Nanobody variants against a helical face of MoaE

A tryptophan on a loop was the only aromatic residue at the target site, an otherwise largely helical surface of charged side chains interspersed with isoleucine and leucine. The target was the molybdenum cofactor biosynthesis protein MoaE from Chloroflexota, possibly a single domain of it, and the binder was a 113-residue nanobody. All structures and binding outcomes described here were predicted, and no affinity measurements support them.

Target sequence: MVETRREDFCVDEIIKKMKSPKSGALSIYLGTVREFPEGVGLEFEESSRAAQILGEIRERAIDRFEVEDVAIIHRVGFLGISENIVLVAVSAAHRESAFSACKSIIDDIKDLHKSWGREVWKQKST

Starting nanobody: DVQLQASGGGSVQAGGSLRLSCVASQNNPDFYFLGWYRQVPGSQRERVALIYGKTTMYAGSVEGRFTISRDNAKNSIYLQMNNLKPEDSAVYYCRARSDGDYWGQGTQVTVSS

Folding the sequences together gives this model.
């Protein structure tokens, strides 16, 4: 499952959907907006190309690693400090595949963020 | 080991065009990520264009003017740069990822007004 949305997501709901009798491991990554000097948040514009790349990241992870399922849910719009950005969930029979695939997915998403994400700064005053 | 060799930089007047090339030392069909980056001294390196699998994406400042492409038969990655502006002046670096992460040595682009 790959989804982009403006509204926040519920991690627990995604975990419940991804459980399977064939899976003994579920790896979760939650990316959130970290504070940065003079910043108020991040902006991710709606982008069909970014959504397509997220889909290809998922397909590549499934092709490369022994995993049962991959979910990527990424928010769009303005995200303030500490707000959720992205959820990556990977289910697999064994933990090593789940961790390895999850890390590979995160690394690719961070590279995508450099073209897609934009830092939003405090308006200058004084 | 894969090595990337960048070329095609040079000096051009504003409005002109250049084509950058990046040749890989061997054919690697497993390159799933290809990119072009640029850097001005004293600034962070910025990504200008990428290919991930079948999808391309561009920085807003170059969209509509730059085109990234690949030619697997020539083990090459290209950046076609049209309607160049003085702010496009930088060292341009190619990048390719597979199991490893490979960078070219850079090629200077200088655009004069």
């Amino acid at each position: 499952m790959v989804e982009t949305r403006r509204e926040d997501f519920c991690v627990d709901e995604i975990i419940k959907k991804m459980k399977s009798p064939k899976s003994g491991a579920l790896s979760i990554y939650l990316g959130t907006v970290r504070e940065f000097p003079e910043g108020v948040g991040l902006e991710f514009e709606e982008s069909s190309r970014a959504a397509q790349i997220l889909g290809e990241i998922r397909e590549r992870a499934i092709d490369r690693f022994e995993v049962e399922d991959v979910a990527i849910i990424h928010r769009v719009g303005f995200l303030g400090i500490s707000e959720n950005i992205v959820l990556v969930a990977v289910s697999a029979a064994h933990r090593e595949s789940a961790f390895s695939a999850c890390k590979s997915i995160i690394d690719d998403i961070k590279d995508l963020h450099k073209s897609w994400g934009r830092e939003v700064w405090k308006q200058k005053s004084t | 080991d894969v090595q990337l060799q960048a070329s095609g930089g040079g000096s051009v007047q504003a409005g002109g065009s250049l084509r950058l090339s990046c040749v890989a030392s061997q054919n690697n069909p497993d390159f799933y990520f290809l990119g072009w980056y640029r850097q001005v001294p004293g600034s962070q390196r910025e990504r200008v264009a990428l290919i991930y699998g079948k999808t391309t994406m561009y920085a807003g400042s170059v969209e509509g003017r730059f085109t990234i492409s690949r030619d697997n038969a020539k083990n090459s990655i290209y950046l076609q740069m049209n309607n160049l502006k003085p702010e496009d002046s930088a060292v341009y670096y190619c990048r390719a990822r597979s199991d490893g992460d490979y960078w070219g040595q850079g090629t200077q682009v200088t655009v004069s007004s």

Residues were numbered sequentially along each chain, without an antibody numbering scheme. Every swap was made in the nanobody, and each variant was compared with the template, the best design up to that point.

In the starting model, nanobody CDR2 lay against the helix bearing target R49, I53 and E56. Y32 in CDR1 and Y52 in CDR2 both hydrogen-bonded to target D108, while framework R47 reached target D111, K114 and S115. CDR3 supplied salt bridges, from R95 to target D111, from R97 to target D108 and D111, and from D99 to target R64.

1. T56E/R97K raised computed binding. In CDR2, T56 had made a backbone hydrogen bond to target R49, which the new glutamate only grazed. In CDR3, K97 kept both of the arginine's salt bridges, to target D108 and D111, showing that either cation could serve this acidic pair. Nanobody F33 also came to rest against target D111. Neither swap was tested alone, so the gain could not be assigned to one of them. Both were carried into the new template.

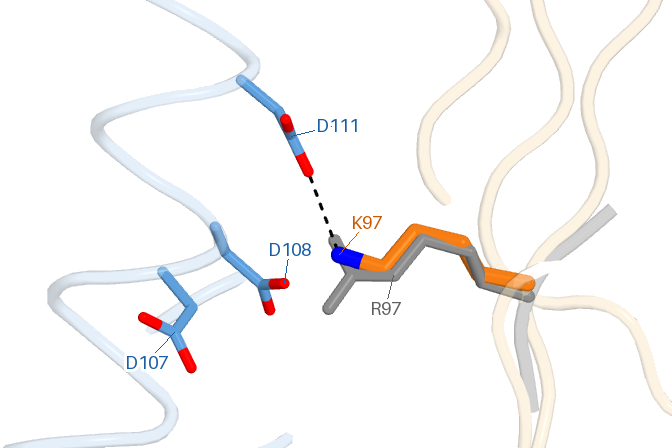
R97K near target D107, D108 and D111, with the old side chain in gray, the new one in orange and target residues in blue. Here and below, any dashes link polar atoms that lie close in one sampled model; the discussion ignores those that don't recur across predictions.

2. Y52G/G53S ranked far lower, and the model could not place the nanobody reliably. In the template, Y52 lay against target I53, E56 and I57 and hydrogen-bonded to D108, whereas its CDR2 neighbor G53 only brushed target E56. Glycine at 52 removed both the ring and the hydroxyl. That loss seemed the likelier cause, although the serine was not tested separately.

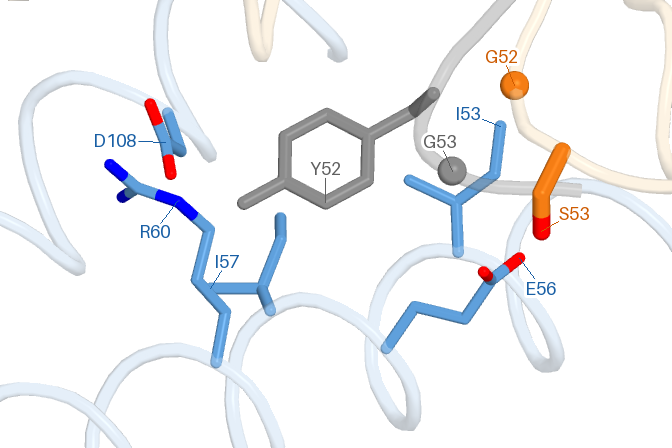
Y52G/G53S overlaid on the template's pose, with target I53, E56, I57, R60 and D108.

3. Y52R was strongly disfavored by the calculation and gave no dependable binding geometry. Arginine could in principle have paired with target E56 or D108, but it would also have placed a flexible, charged chain beside target I53 and I57. The result suggested that a complementary charge could not replace the tyrosine's fit against those nonpolar residues.

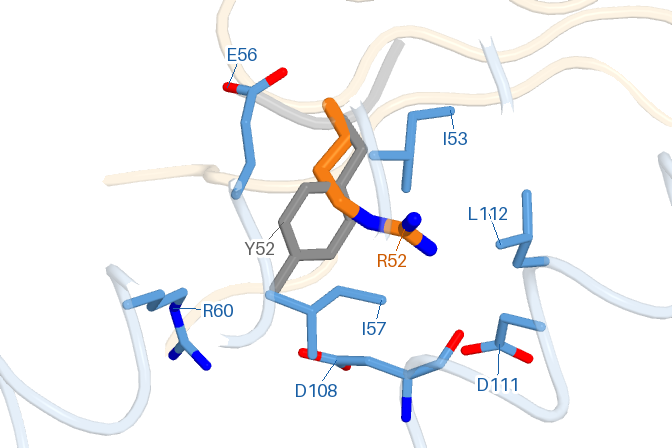
Y52R superimposed on the template's pose, among target I53, E56, I57, R60, D108, D111 and L112.

4. G53M made the nanobody more likely to bind, by the model. Where glycine had offered only a marginal contact with target E56, methionine lay along both E56 and R60 of the target. Long charged residues have nonpolar stems, and covering these with a flexible hydrophobic chain plausibly explained the gain. Elsewhere, nanobody D99 regained its starting salt bridge to target R64, and F33 lost contact with target D111. This variant became the template.

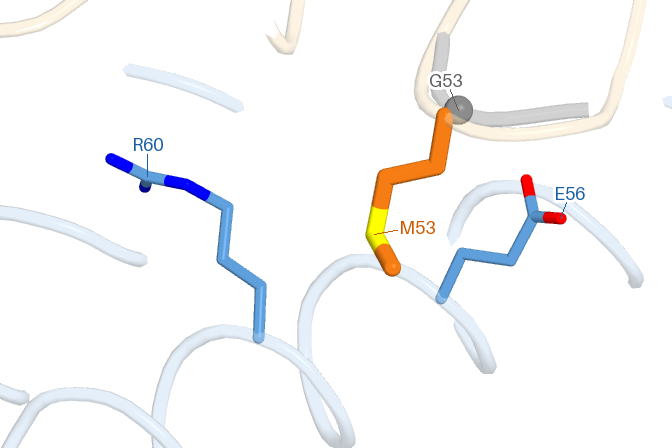
G53M beside target E56 and R60.

5. With Y52D, computed binding fell steeply and the pose became uncertain. Aspartate was too short to cover target I53 and I57 as the ring had, and it would have brought a negative charge near target E56 and D108. Repulsion may have contributed, but the similar result with arginine pointed to loss of the tyrosine itself as the shared cause.

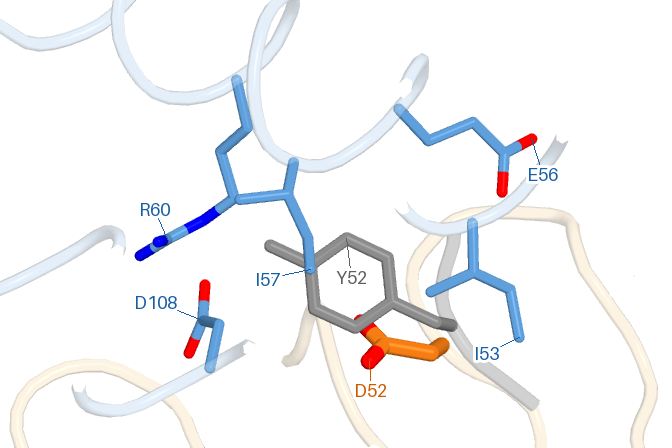
Y52D placed on the template's pose, with target I53, E56, I57, R60 and D108.

6. Y32I/D99F ranked much lower, with no trustworthy model of the complex. Y32 in CDR1 had rested against target R60 and hydrogen-bonded to D108, and D99 in CDR3 had paired with target R64. The two nonpolar replacements could form neither the hydrogen bond nor the salt bridge. Stripping polar partners from this charged surface may have caused the drop, but the share of each swap was unknown.

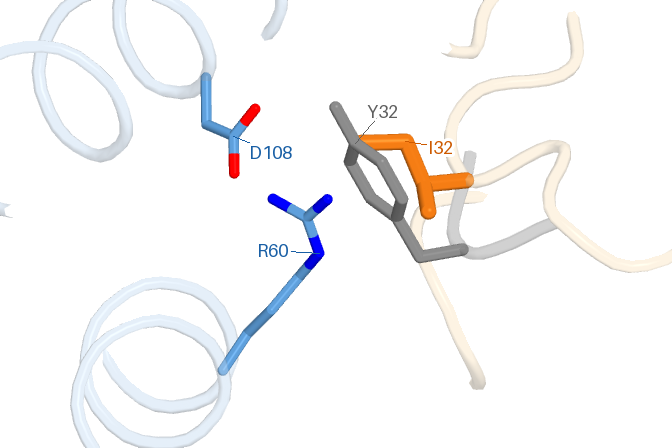
Y32I with target R60 and D108.

7. T55Q left the nanobody far less likely to bind, by the model, which found no convincing placement for it. T55 in CDR2 had fitted against target R49 and I53 while hydrogen-bonding to target E56. Glutamine can also donate hydrogen bonds, but its polar group sits farther from the backbone. The position therefore appeared to depend on threonine's compact shape as well as its polarity.

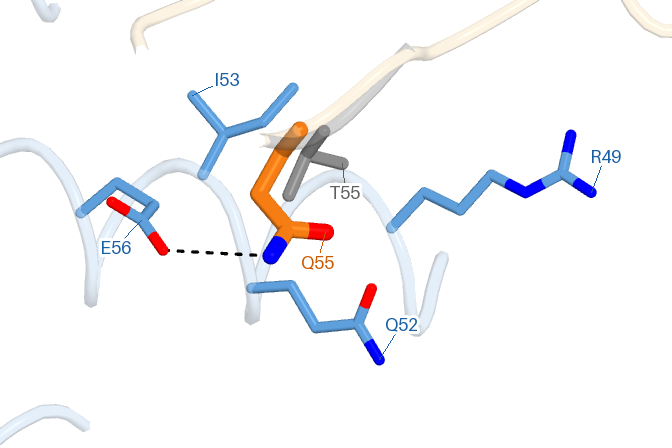
T55Q near target R49, Q52, I53 and E56.

8. The calculation heavily disfavored T55E/E56D and left its pose unresolved. Glutamate at 55 replaced a hydrogen-bond donor with a longer, negative side chain that target E56 would be expected to repel. The other swap shortened the nanobody's own E56, which had only skimmed target R49. The first change offered the readier explanation, though the pairing left this unproven.

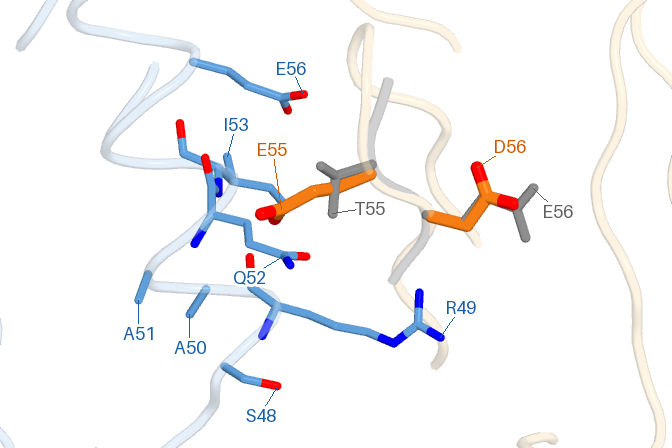
T55E/E56D overlaid on the template's pose, along the target stretch from S48 to I53 and target E56.

9. M57L left computed binding essentially unchanged. M57 in CDR2 had contacted target I53, S115 and W116, and the shorter leucine kept the first two but no longer reached the tryptophan. Nanobody F33 regained target D111, while D99 lost its bridge to target R64. Either hydrophobic side chain seemed adequate here, and contact with target W116 appeared dispensable. The template kept methionine.

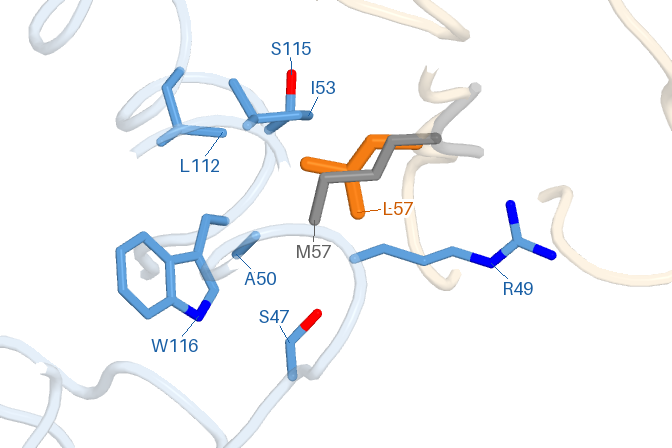
M57L amid target R49, A50, I53, L112, S115 and W116.

10. Y32F/Y52W ranked far below the template, and its docking was unreliable. Both positions remained aromatic, but both lost the hydroxyl that had hydrogen-bonded to target D108. Tryptophan also brought a larger ring to the space beside target I53 and I57. Aromatic character alone was apparently insufficient, although the missing hydroxyls and the added bulk could not be separated as causes.

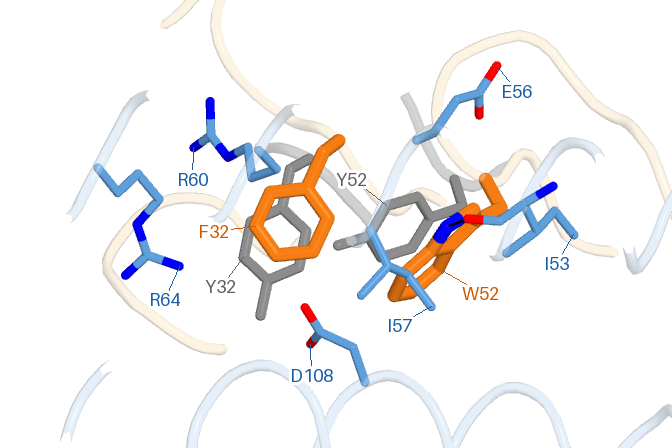
Y32F/Y52W with target I53, E56, I57, R60, R64 and D108.

11. T55H sharply reduced computed binding, and no well-defined complex emerged. A histidine ring probably could not fit against target R49 and I53 while reproducing threonine's hydrogen bond to target E56. As with glutamine, a larger polar residue was a poor substitute.

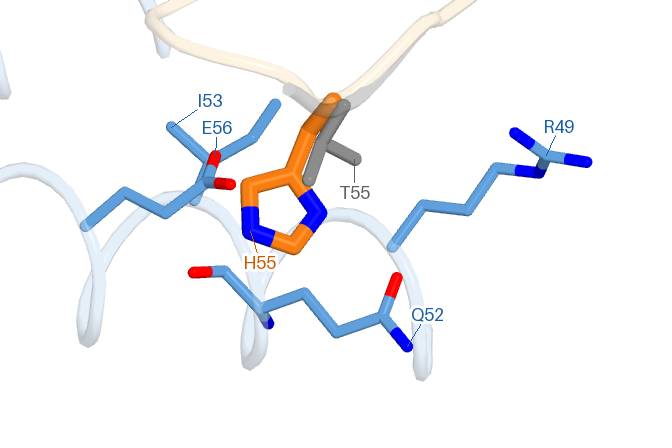
T55H superimposed on the template's pose, next to target R49, Q52, I53 and E56.

12. D99E ranked about level with the template. The CDR3 aspartate had formed a salt bridge with target R64, whereas the longer glutamate made only slight contact with it. Losing the bridge at no evident cost suggested that it contributed little, as is common for ion pairs exposed to water. The swap was not retained.

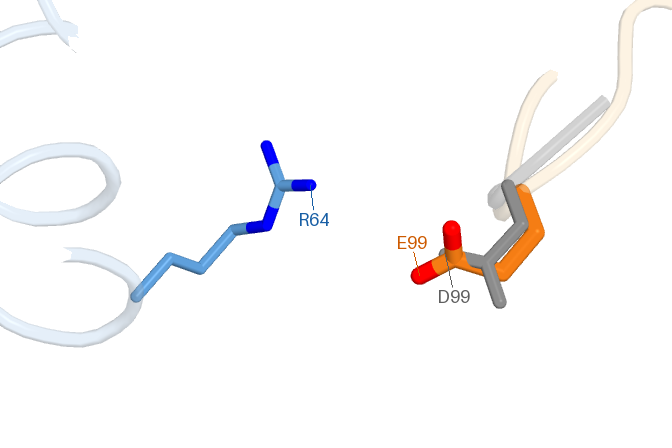
D99E beside target R64.

13. T55V was disfavored by the calculation, though less severely than the earlier variants at this position. Valine resembles threonine in shape but has a methyl in place of the hydroxyl. It kept contact with target I53 and touched Q52, but lost R49 and the hydrogen bond to target E56. Other nanobody contacts also disappeared: M53 with target R60, the K54 backbone with target E56, and D99 with target R64. Compact shape thus seemed to preserve the pose, while the hydroxyl probably helped seat CDR2.

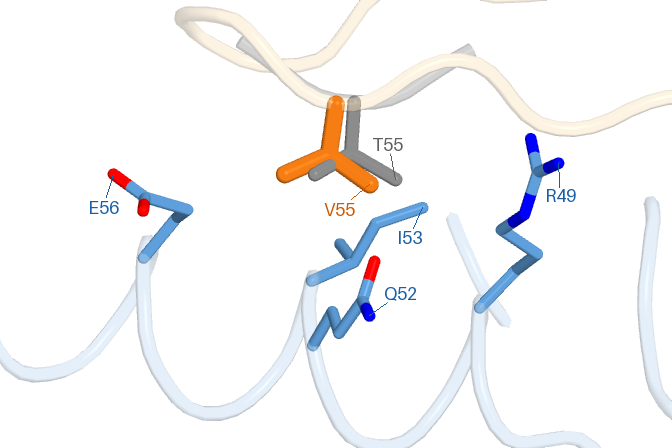
T55V with target R49, Q52, I53 and E56.

14. R95H ranked far higher. The CDR3 arginine had formed a salt bridge with target D111, which histidine scarcely reached. In exchange, nanobody Y32 settled more closely against target D108, F33 against D111, and M57 against R49, while the bridge from D99 to target R64 was lost. Nanobody R47 and K97 also served target D111, so R95 may have been a surplus cation whose bulk hindered a closer fit. The swap was carried into the template.

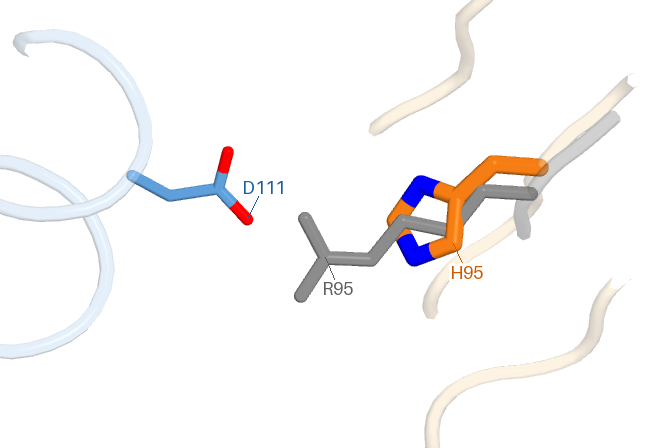
R95H near target D111.

15. Computed binding went down markedly with L50V. L50 in CDR2 had only lightly contacted target I53, L112 and S115, and valine retained just a faint contact with S115. Nanobody R47 gained packing against target S115 but lost a salt bridge to D111. The leucine's sparse contacts did not by themselves explain so large a drop. It may have filled space between the helices and supported neighboring side chains.

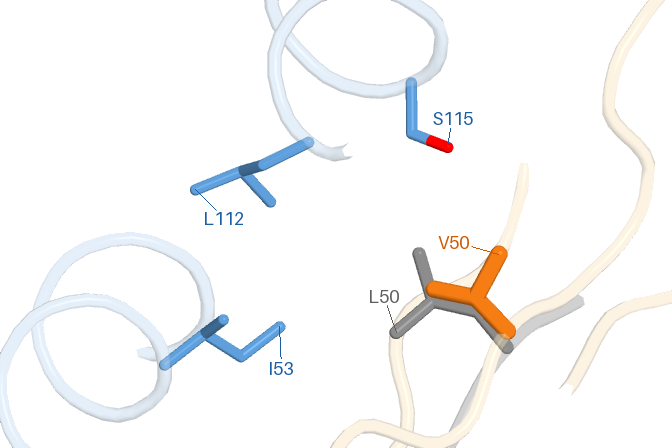
L50V facing target I53, L112 and S115.

16. L50Q was much less likely to bind, by the model. Glutamine formed a new hydrogen bond to target S115 but gave up leucine's light contacts with target I53 and L112. Nanobody Y32 lost both its packing and its hydrogen bond with target D108, and K97 lost its salt bridge to the same residue. Together with the valine result, this suggested that leucine's size and nonpolar character helped maintain the surrounding interface.

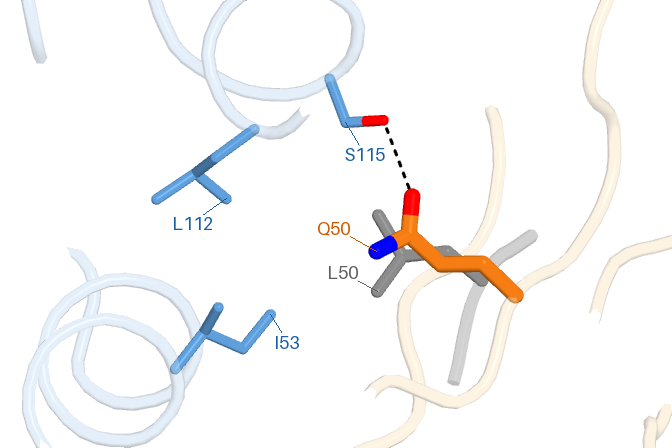
L50Q with target I53, L112 and S115.

The best design overall was variant 14, which carried G53M/T56E/R95H/R97K. It ranked far above the starting nanobody, and its interface was predicted with confidence.

Final nanobody: DVQLQASGGGSVQAGGSLRLSCVASQNNPDFYFLGWYRQVPGSQRERVALIYMKTEMYAGSVEGRFTISRDNAKNSIYLQMNNLKPEDSAVYYCHAKSDGDYWGQGTQVTVSS

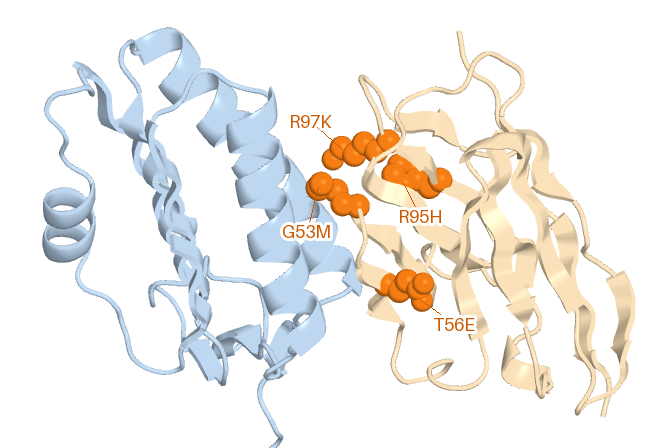
The final complex, with the target in pale blue, the nanobody in pale orange and side chains that differ from the start as orange spheres.

Overall, the predictions favored a binder that combined close packing around target I53 with polar partners for target E56, D108 and D111. In CDR2, this meant tyrosine at 52 to cover the isoleucines and bond to target D108, and a compact threonine at 55 to bond to target E56. Hydrophobic side chains completed the fit: leucine at 50, methionine at 53 along target E56 and R60, and methionine or leucine at 57. Around the target's aspartates, the preferred design used Y32 as a second hydroxyl donor, F33 for packing, R47 and K97 for salt bridges, and histidine rather than arginine at 95, although Y32 was only changed alongside other swaps and F33 and R47 were never varied.

The calculations argued against replacing Y52, enlarging T55 or removing its hydroxyl, and making L50 smaller or polar. They placed little value on contacts with target R64 or W116, and did not reward an extra salt bridge or hydrogen bond when it came at the expense of the neighboring fit.